The starting design is a helical minibinder of 89 residues, and it has no well-defined position on its target, a LysR family transcriptional regulator from Marinomonas hwangdonensis.

Target sequence: MNLDRFDFNQLYVFYVLYEERSLKHAAERMNLSQSAISHKLSGLRKTFNDPLFERKNRQMQPTLFSEKLVIEIEPIIKQLFSFYKKINDFRTIKSA

Starting design: SKEMEEATEDVEDELFDIDVLVVKSQNDPNISKKDKKKLKKKGEAEKKKFLKEYEKGASPKKNRKLTKKIKKARKKLEKLAKKAAKANQ

Structure prediction before any mutation:
């Protein structure tokens, strides 16, 4: 894997898909078209060489690989959100 | 409507299943590298074509017709993958 060509926005798409278990709901949450989410999932599938999600009993289910992946990604996502909160505090400090 | 939601979900399910089929073919040790390339190219081309048709807006009737088209293409691609796996044994 070449990190310089890795699309880090796809990690967040994966995380949202894992939580929503639906392409439609993920698209709504991220304010993207369903085709955009599908395209990003296709890219993720190529990157990890895994389906990441499969249909089982008409439900979108994570693969075993996805279950392992989310354990690694969740702390990273939480740190990014914490960082965004700190950025907003920088702006608030300036206006005070 | 409920009818539109069900028809839309059916299209999305078939598009989803094409991706799964393609990725599983890339992981199949019985399929040659050459045949993996052919299957991947074909699956991506089919999905791109169907996704454009899906994005043009829809009715339940149009989406049900699209679902049948995608399913037919997926089954054909699956048959090609099975044939490729046998040819390499």
């Amino acid at each position: 894997m070449n990190l310089d060509r890795f699309d880090f926005n796809q990690l967040y798409v994966f995380y949202v898909l894992y939580e929503e278990r639906s392409l439609k709901h993920a698209a709504e949450r991220m304010n993207l078209s369903q085709s955009a989410i599908s395209h990003k999932l296709s890219g993720l599938r190529k990157t990890f060489n895994d389906p990441l999600f499969e249909r089982k009993n008409r439900q979108m289910q994570p693969t075993l690989f996805s279950e392992k992946l989310v354990i690694e990604i969740e702390p990273i996502i939480k740190q990014l959100f914490s960082f965004y909160k700190k950025i907003n505090d920088f702006r608030t400090i300036k206006s005070a | 409507s409920k009818e539109m939601e069900e028809a839309t979900e059916d299209v999305e399910d078939e598009l989803f299943d094409i991706d799964v089929l393609v990725v599983k073919s890339q992981n199949d040790p019985n399929i040659s590298k050459k045949d993996k390339k052919k299957l991947k190219k074909k699956g991506e081309a089919e999905k791109k074509k169907f996704l454009k048709e899906y994005e043009k807006g829809a009715s339940p009737k149009k989406n049900r017709k699209l679902t049948k088209k995608i399913k037919k293409a997926r089954k054909k691609l699956e048959k090609l993958a099975k044939k490729a796996a046998k040819a390499n044994q």

All structures and binding effects described here, however plausible, are computed rather than measured.

## Design 1

F16R/E44K is predicted to impair binding. The substitutions add positive charge to the binder's first and second helices. Neither version settles on the target, so there are no contacts to explain the decline.

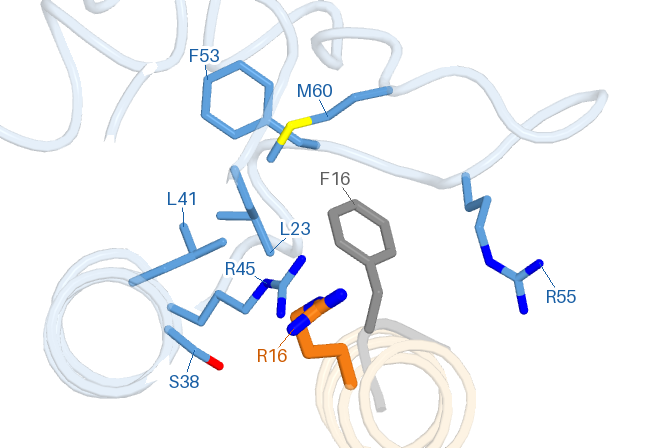
F16R near target R45, F53 and R55, with the old side chain gray, the new one orange and target residues blue. Dashes in these pictures mark polar contacts in a single prediction; the discussion ignores those that don't recur across predictions.

## Design 2

E6Q/F16S is predicted to improve binding greatly and becomes the running best. The first helix now docks, with S16 hydrogen-bonding to target R45, while Q6 finds no lasting partner. A small polar side chain may fit where phenylalanine cannot, though removing the charge at 6 could also contribute.

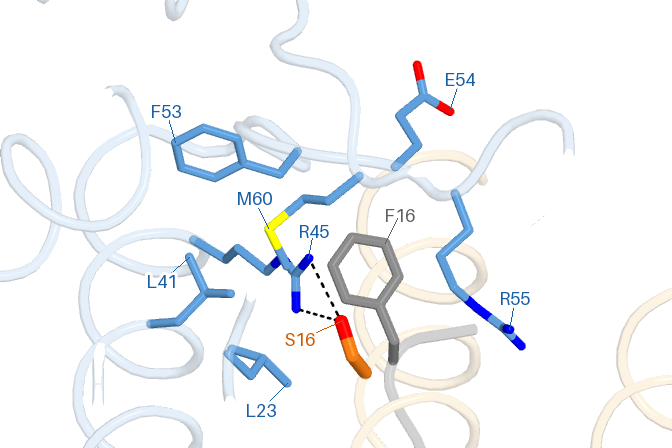
F16S near target R45, F53 and R55.

## Design 3

With D19V/N27S, predicted binding is severely impaired, and the binder no longer docks reliably. In the running best, D19 forms a salt bridge with target R45 and a hydrogen bond with S42, while binder N27 hydrogen-bonds to target N49. Valine's side chain can make neither of aspartate's bonds, and serine has less reach than asparagine.

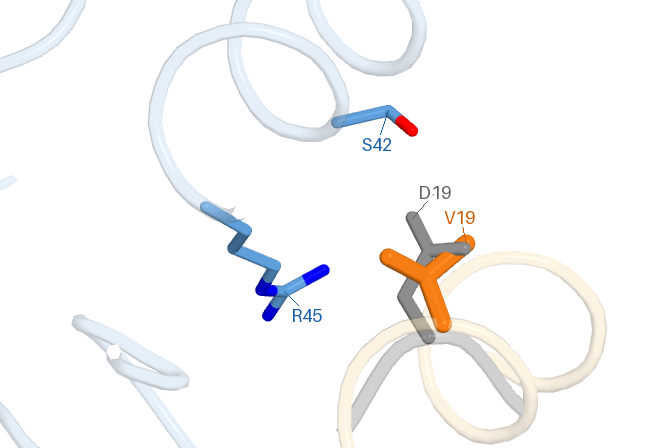
D19V beside target S42 and R45, with the variant laid onto the earlier pose.

## Design 4

D17M/V23T is also predicted to impair binding sharply, leaving no defined pose. Methionine cannot keep the salt bridge from D17 to target R55. Threonine puts a hydroxyl where binder V23 rests against target N49, D50 and P51. Either change could be responsible.

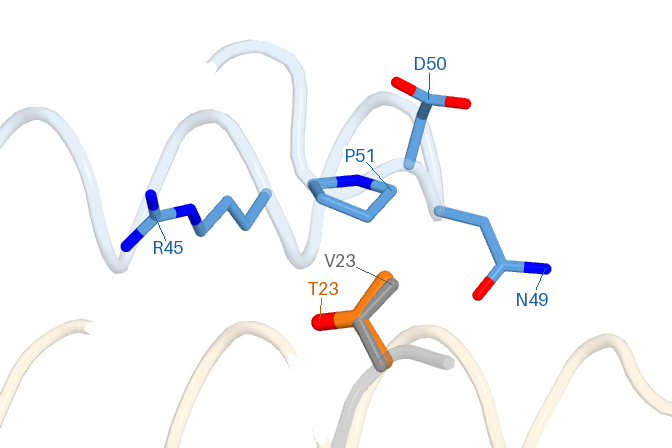
V23T beside target N49, D50 and P51.

## Design 5

A large impairment is predicted for E14L/D19N, which again loses its place on the target. The substitutions remove the acids that pair binder E14 with target R55 and binder D19 with target R45. Asparagine keeps aspartate's shape, so charge may be what counts at 19, although the loss of E14 clouds that inference.

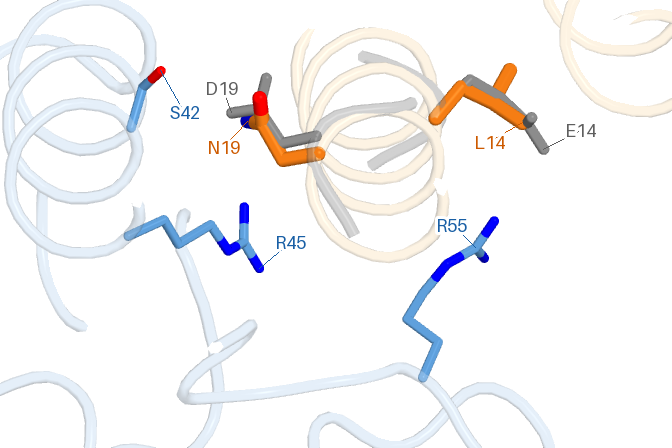
D19N and E14L near target S42, R45 and R55, with the variant laid onto the earlier pose.

## Design 6

E9R/V20H is predicted to impair binding badly, and no reliable pose remains. Binder E9 lies against target K24, which would tend to repel an arginine. Binder V20 sits on target P51, where a larger, polar histidine may fit poorly.

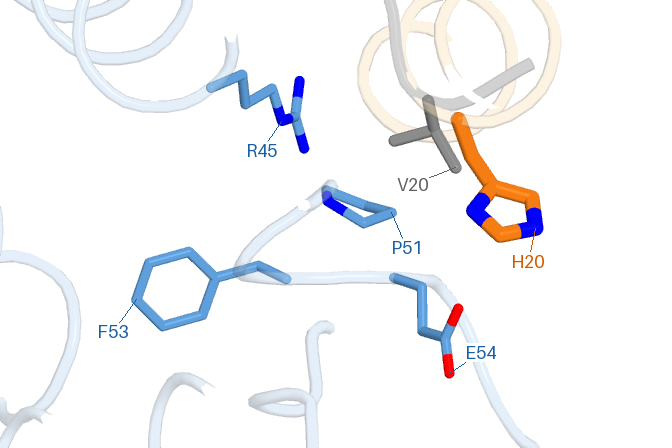
V20H near target P51, F53 and E54.

## Design 7

E12F/D13E is predicted to improve binding, and both substitutions carry forward into the running best. F12 gives up glutamate's hydrogen bonds to target S35 and S38 and lays its ring across Q34, S35 and S38. The longer E13 keeps aspartate's contact with target R55 and adds a salt bridge to it. Together these appear to outweigh a lost salt bridge between binder E5 and target K24.

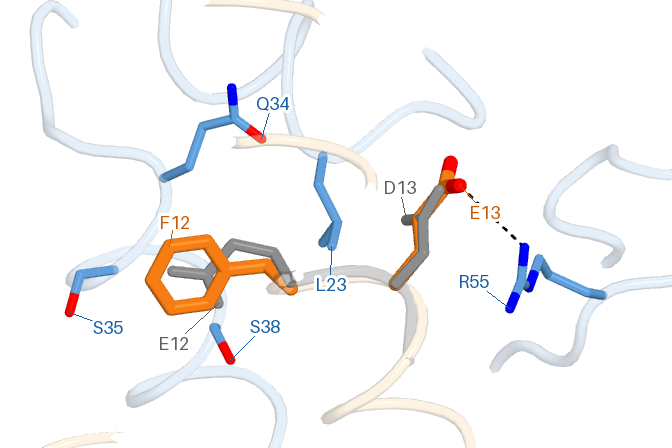
E12F and D13E beside target Q34, S35, S38 and R55.

## Design 8

E13D/E44D leaves predicted binding essentially unchanged, so the running best stays. D13 still touches target R55 but loses the salt bridge, while binder E5 regains its bridge to target K24. Either acid at 44 only grazes target K46. This hints that F12 matters more than E13 in design 7.

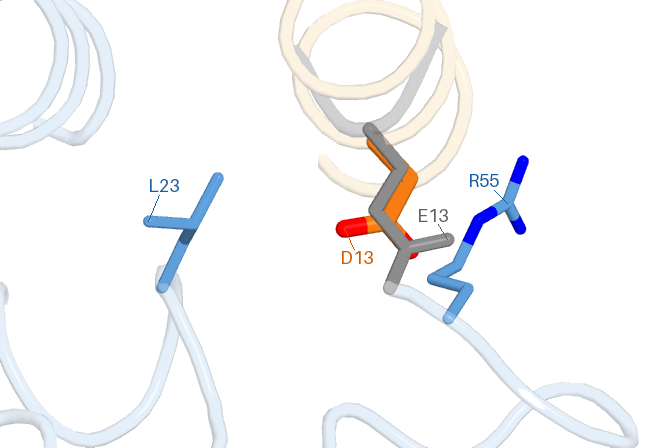
E13D near target L23 and R55.

## Design 9

For E13Q/N27S, the prediction is little change in binding. Q13 rests on target R55 without a salt bridge, and S27 drops the hydrogen bonds to target N49. Both interactions seem dispensable here, making D19V the likelier cause of the decline in design 3.

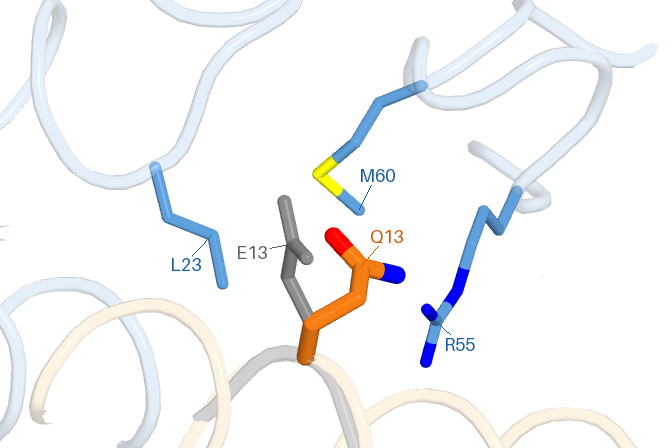
E13Q near target L23, R55 and M60.

## Design 10

E13L/D19E is predicted to improve binding and takes over as the running best. L13 trades the salt bridge for packing against target L23, R55, R58 and M60, whose hydrocarbon portions suit leucine. E19 keeps the bonds to target S42 and R45 and also presses against S42. Target R58 gains a contact with binder Q6 and a salt bridge with D10. The improvement cannot be assigned to either substitution alone.

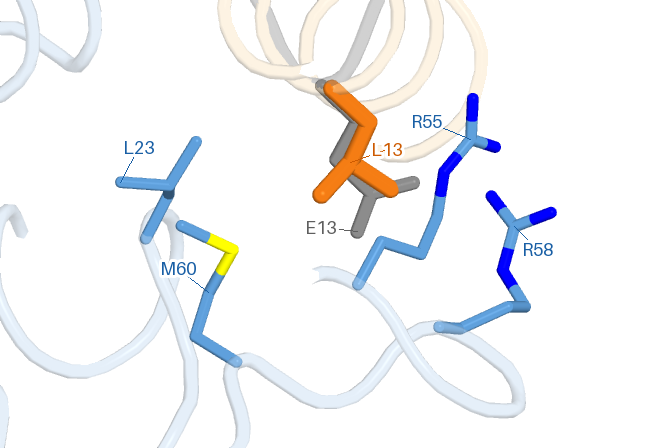
E13L among target L23, R55, R58 and M60.

## Design 11

Q6K/L13N has no appreciable predicted effect on binding. N13 retains only target R55 from leucine's patch, while K6 and binder D10 lose hold of target R58. The contacts do not explain why these losses cost so little.

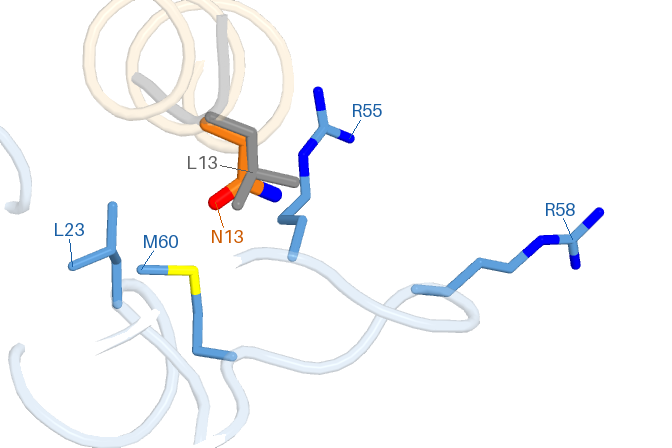
L13N among target L23, R55, R58 and M60.

## Design 12

Predicted binding holds steady with E5A/L13V, which is not carried forward. The shorter V13 reaches only target R55, and the R58 contacts disappear. Alanine, however, removes a negative charge close to target E28, touches target K24 and hydrogen-bonds through its backbone to Q34. New hydrogen bonds from binder Q6 and E9 may also compensate.

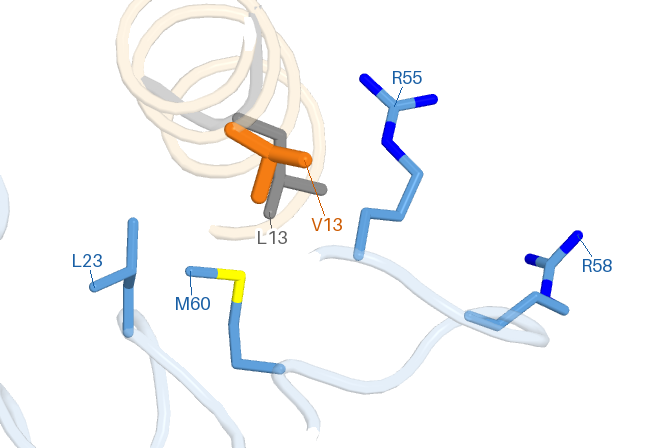
L13V among target L23, R55, R58 and M60.

## Design 13

D17N/N27D is predicted to impair binding heavily. The binder shifts: N17 exchanges the salt bridge to target R55 for a hydrogen bond to R45, and D27 leaves target N49 to pair with K46. Binder L13 also slips off R55. With design 4, this suggests that 17 needs its charge, though the new acid at 27 could itself pull the helix out of place.

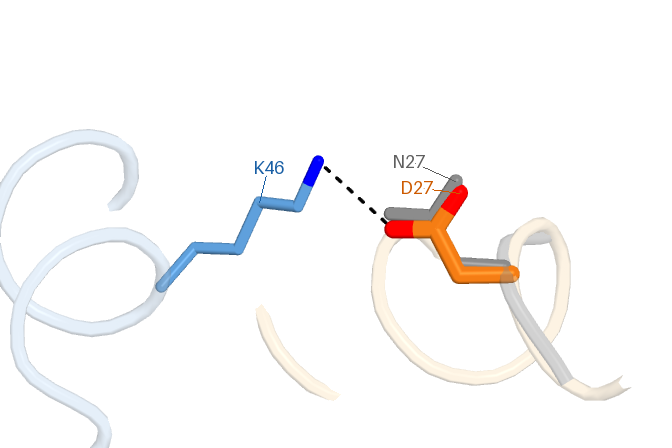
N27D beside target K46, with the old binder laid onto the new pose.

## Design 14

E19D/G57N is predicted to bind about as well as the running best. D19 packs less against target S42 but keeps the hydrogen bond to it and the salt bridge to R45. Binder position 57, in a loop, stays out of the interface. Either acid appears to serve at 19.

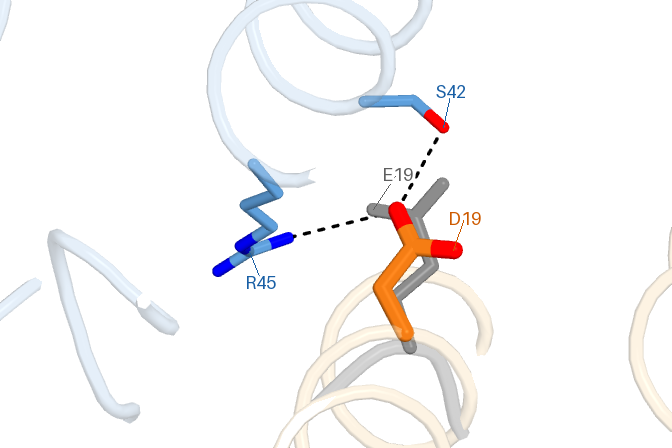
E19D beside target S42 and R45.

## Design 15

E14Q/S16W brings a large predicted impairment of binding. Q14 loses the salt bridge to target R55 and hardly reaches it. W16 replaces serine's hydrogen bond to target R45 with packing on L17, L41, R45, F53 and M60, plus a hydrogen bond to the F53 backbone. Yet binder T8, F12 and V20 all lose contacts. The bulky ring may disturb the helix's seating, the lost charge may matter, or both.

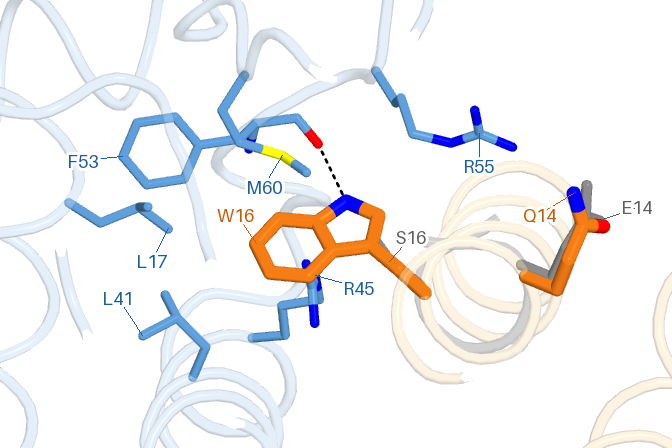
S16W and E14Q near target L41, R45, F53, R55 and M60.

## Design 16

F12L/K61E makes little difference to predicted binding. L12 still covers target Q34 and S38, though not S35, and position 61 on the binder's third helix makes no persistent contact with either charge. A large hydrophobic side chain seems sufficient at 12, even without a ring.

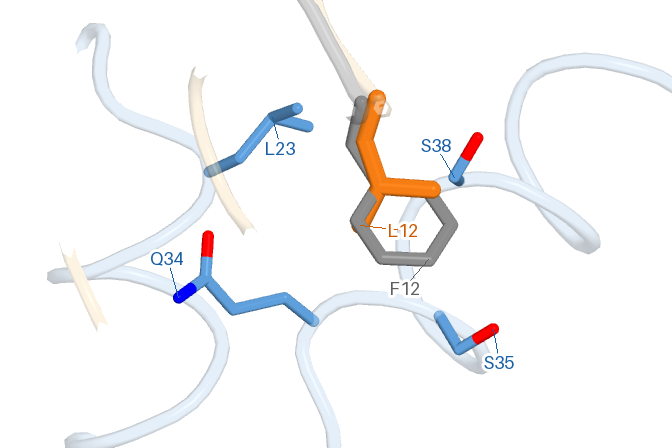
F12L beside target Q34, S35 and S38.

## What the target wants

The best overall is design 10, which carries E6Q/E12F/D13L/F16S/D19E. It has a well-defined modelled interface and is predicted to bind far better than the start.

Final design: SKEMEQATEDVFLELSDIEVLVVKSQNDPNISKKDKKKLKKKGEAEKKKFLKEYEKGASPKKNRKLTKKIKKARKKLEKLAKKAAKANQ

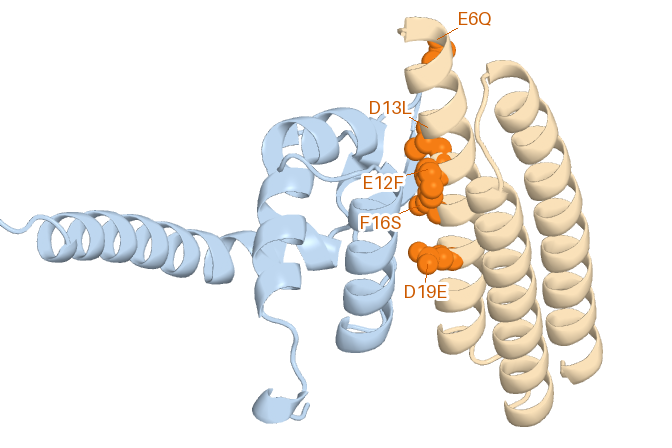
The final complex, with the target pale blue, the binder pale orange and side chains that differ from the start as orange spheres.

The predictions favor a first helix that presents acids to the target's arginines: binder E14 and D17 to R55, and aspartate or glutamate at 19 to R45 and S42. Every design that neutralizes one of these acids fares much worse, though always alongside a second substitution. Between them, the favored residue at 16 is a small serine that hydrogen-bonds to target R45.

Around this center, the predictions favor phenylalanine or leucine at binder 12, over target Q34 and S38, and keeping binder V20 and V23 against target P51. Leucine at 13 belongs to the best design, but asparagine and valine are tolerated, as is serine at 27.

The changes to avoid, on the same paired evidence, are removing the central acids, placing bulk at 16, making the valines polar, and introducing arginine at 9 or aspartate at 27.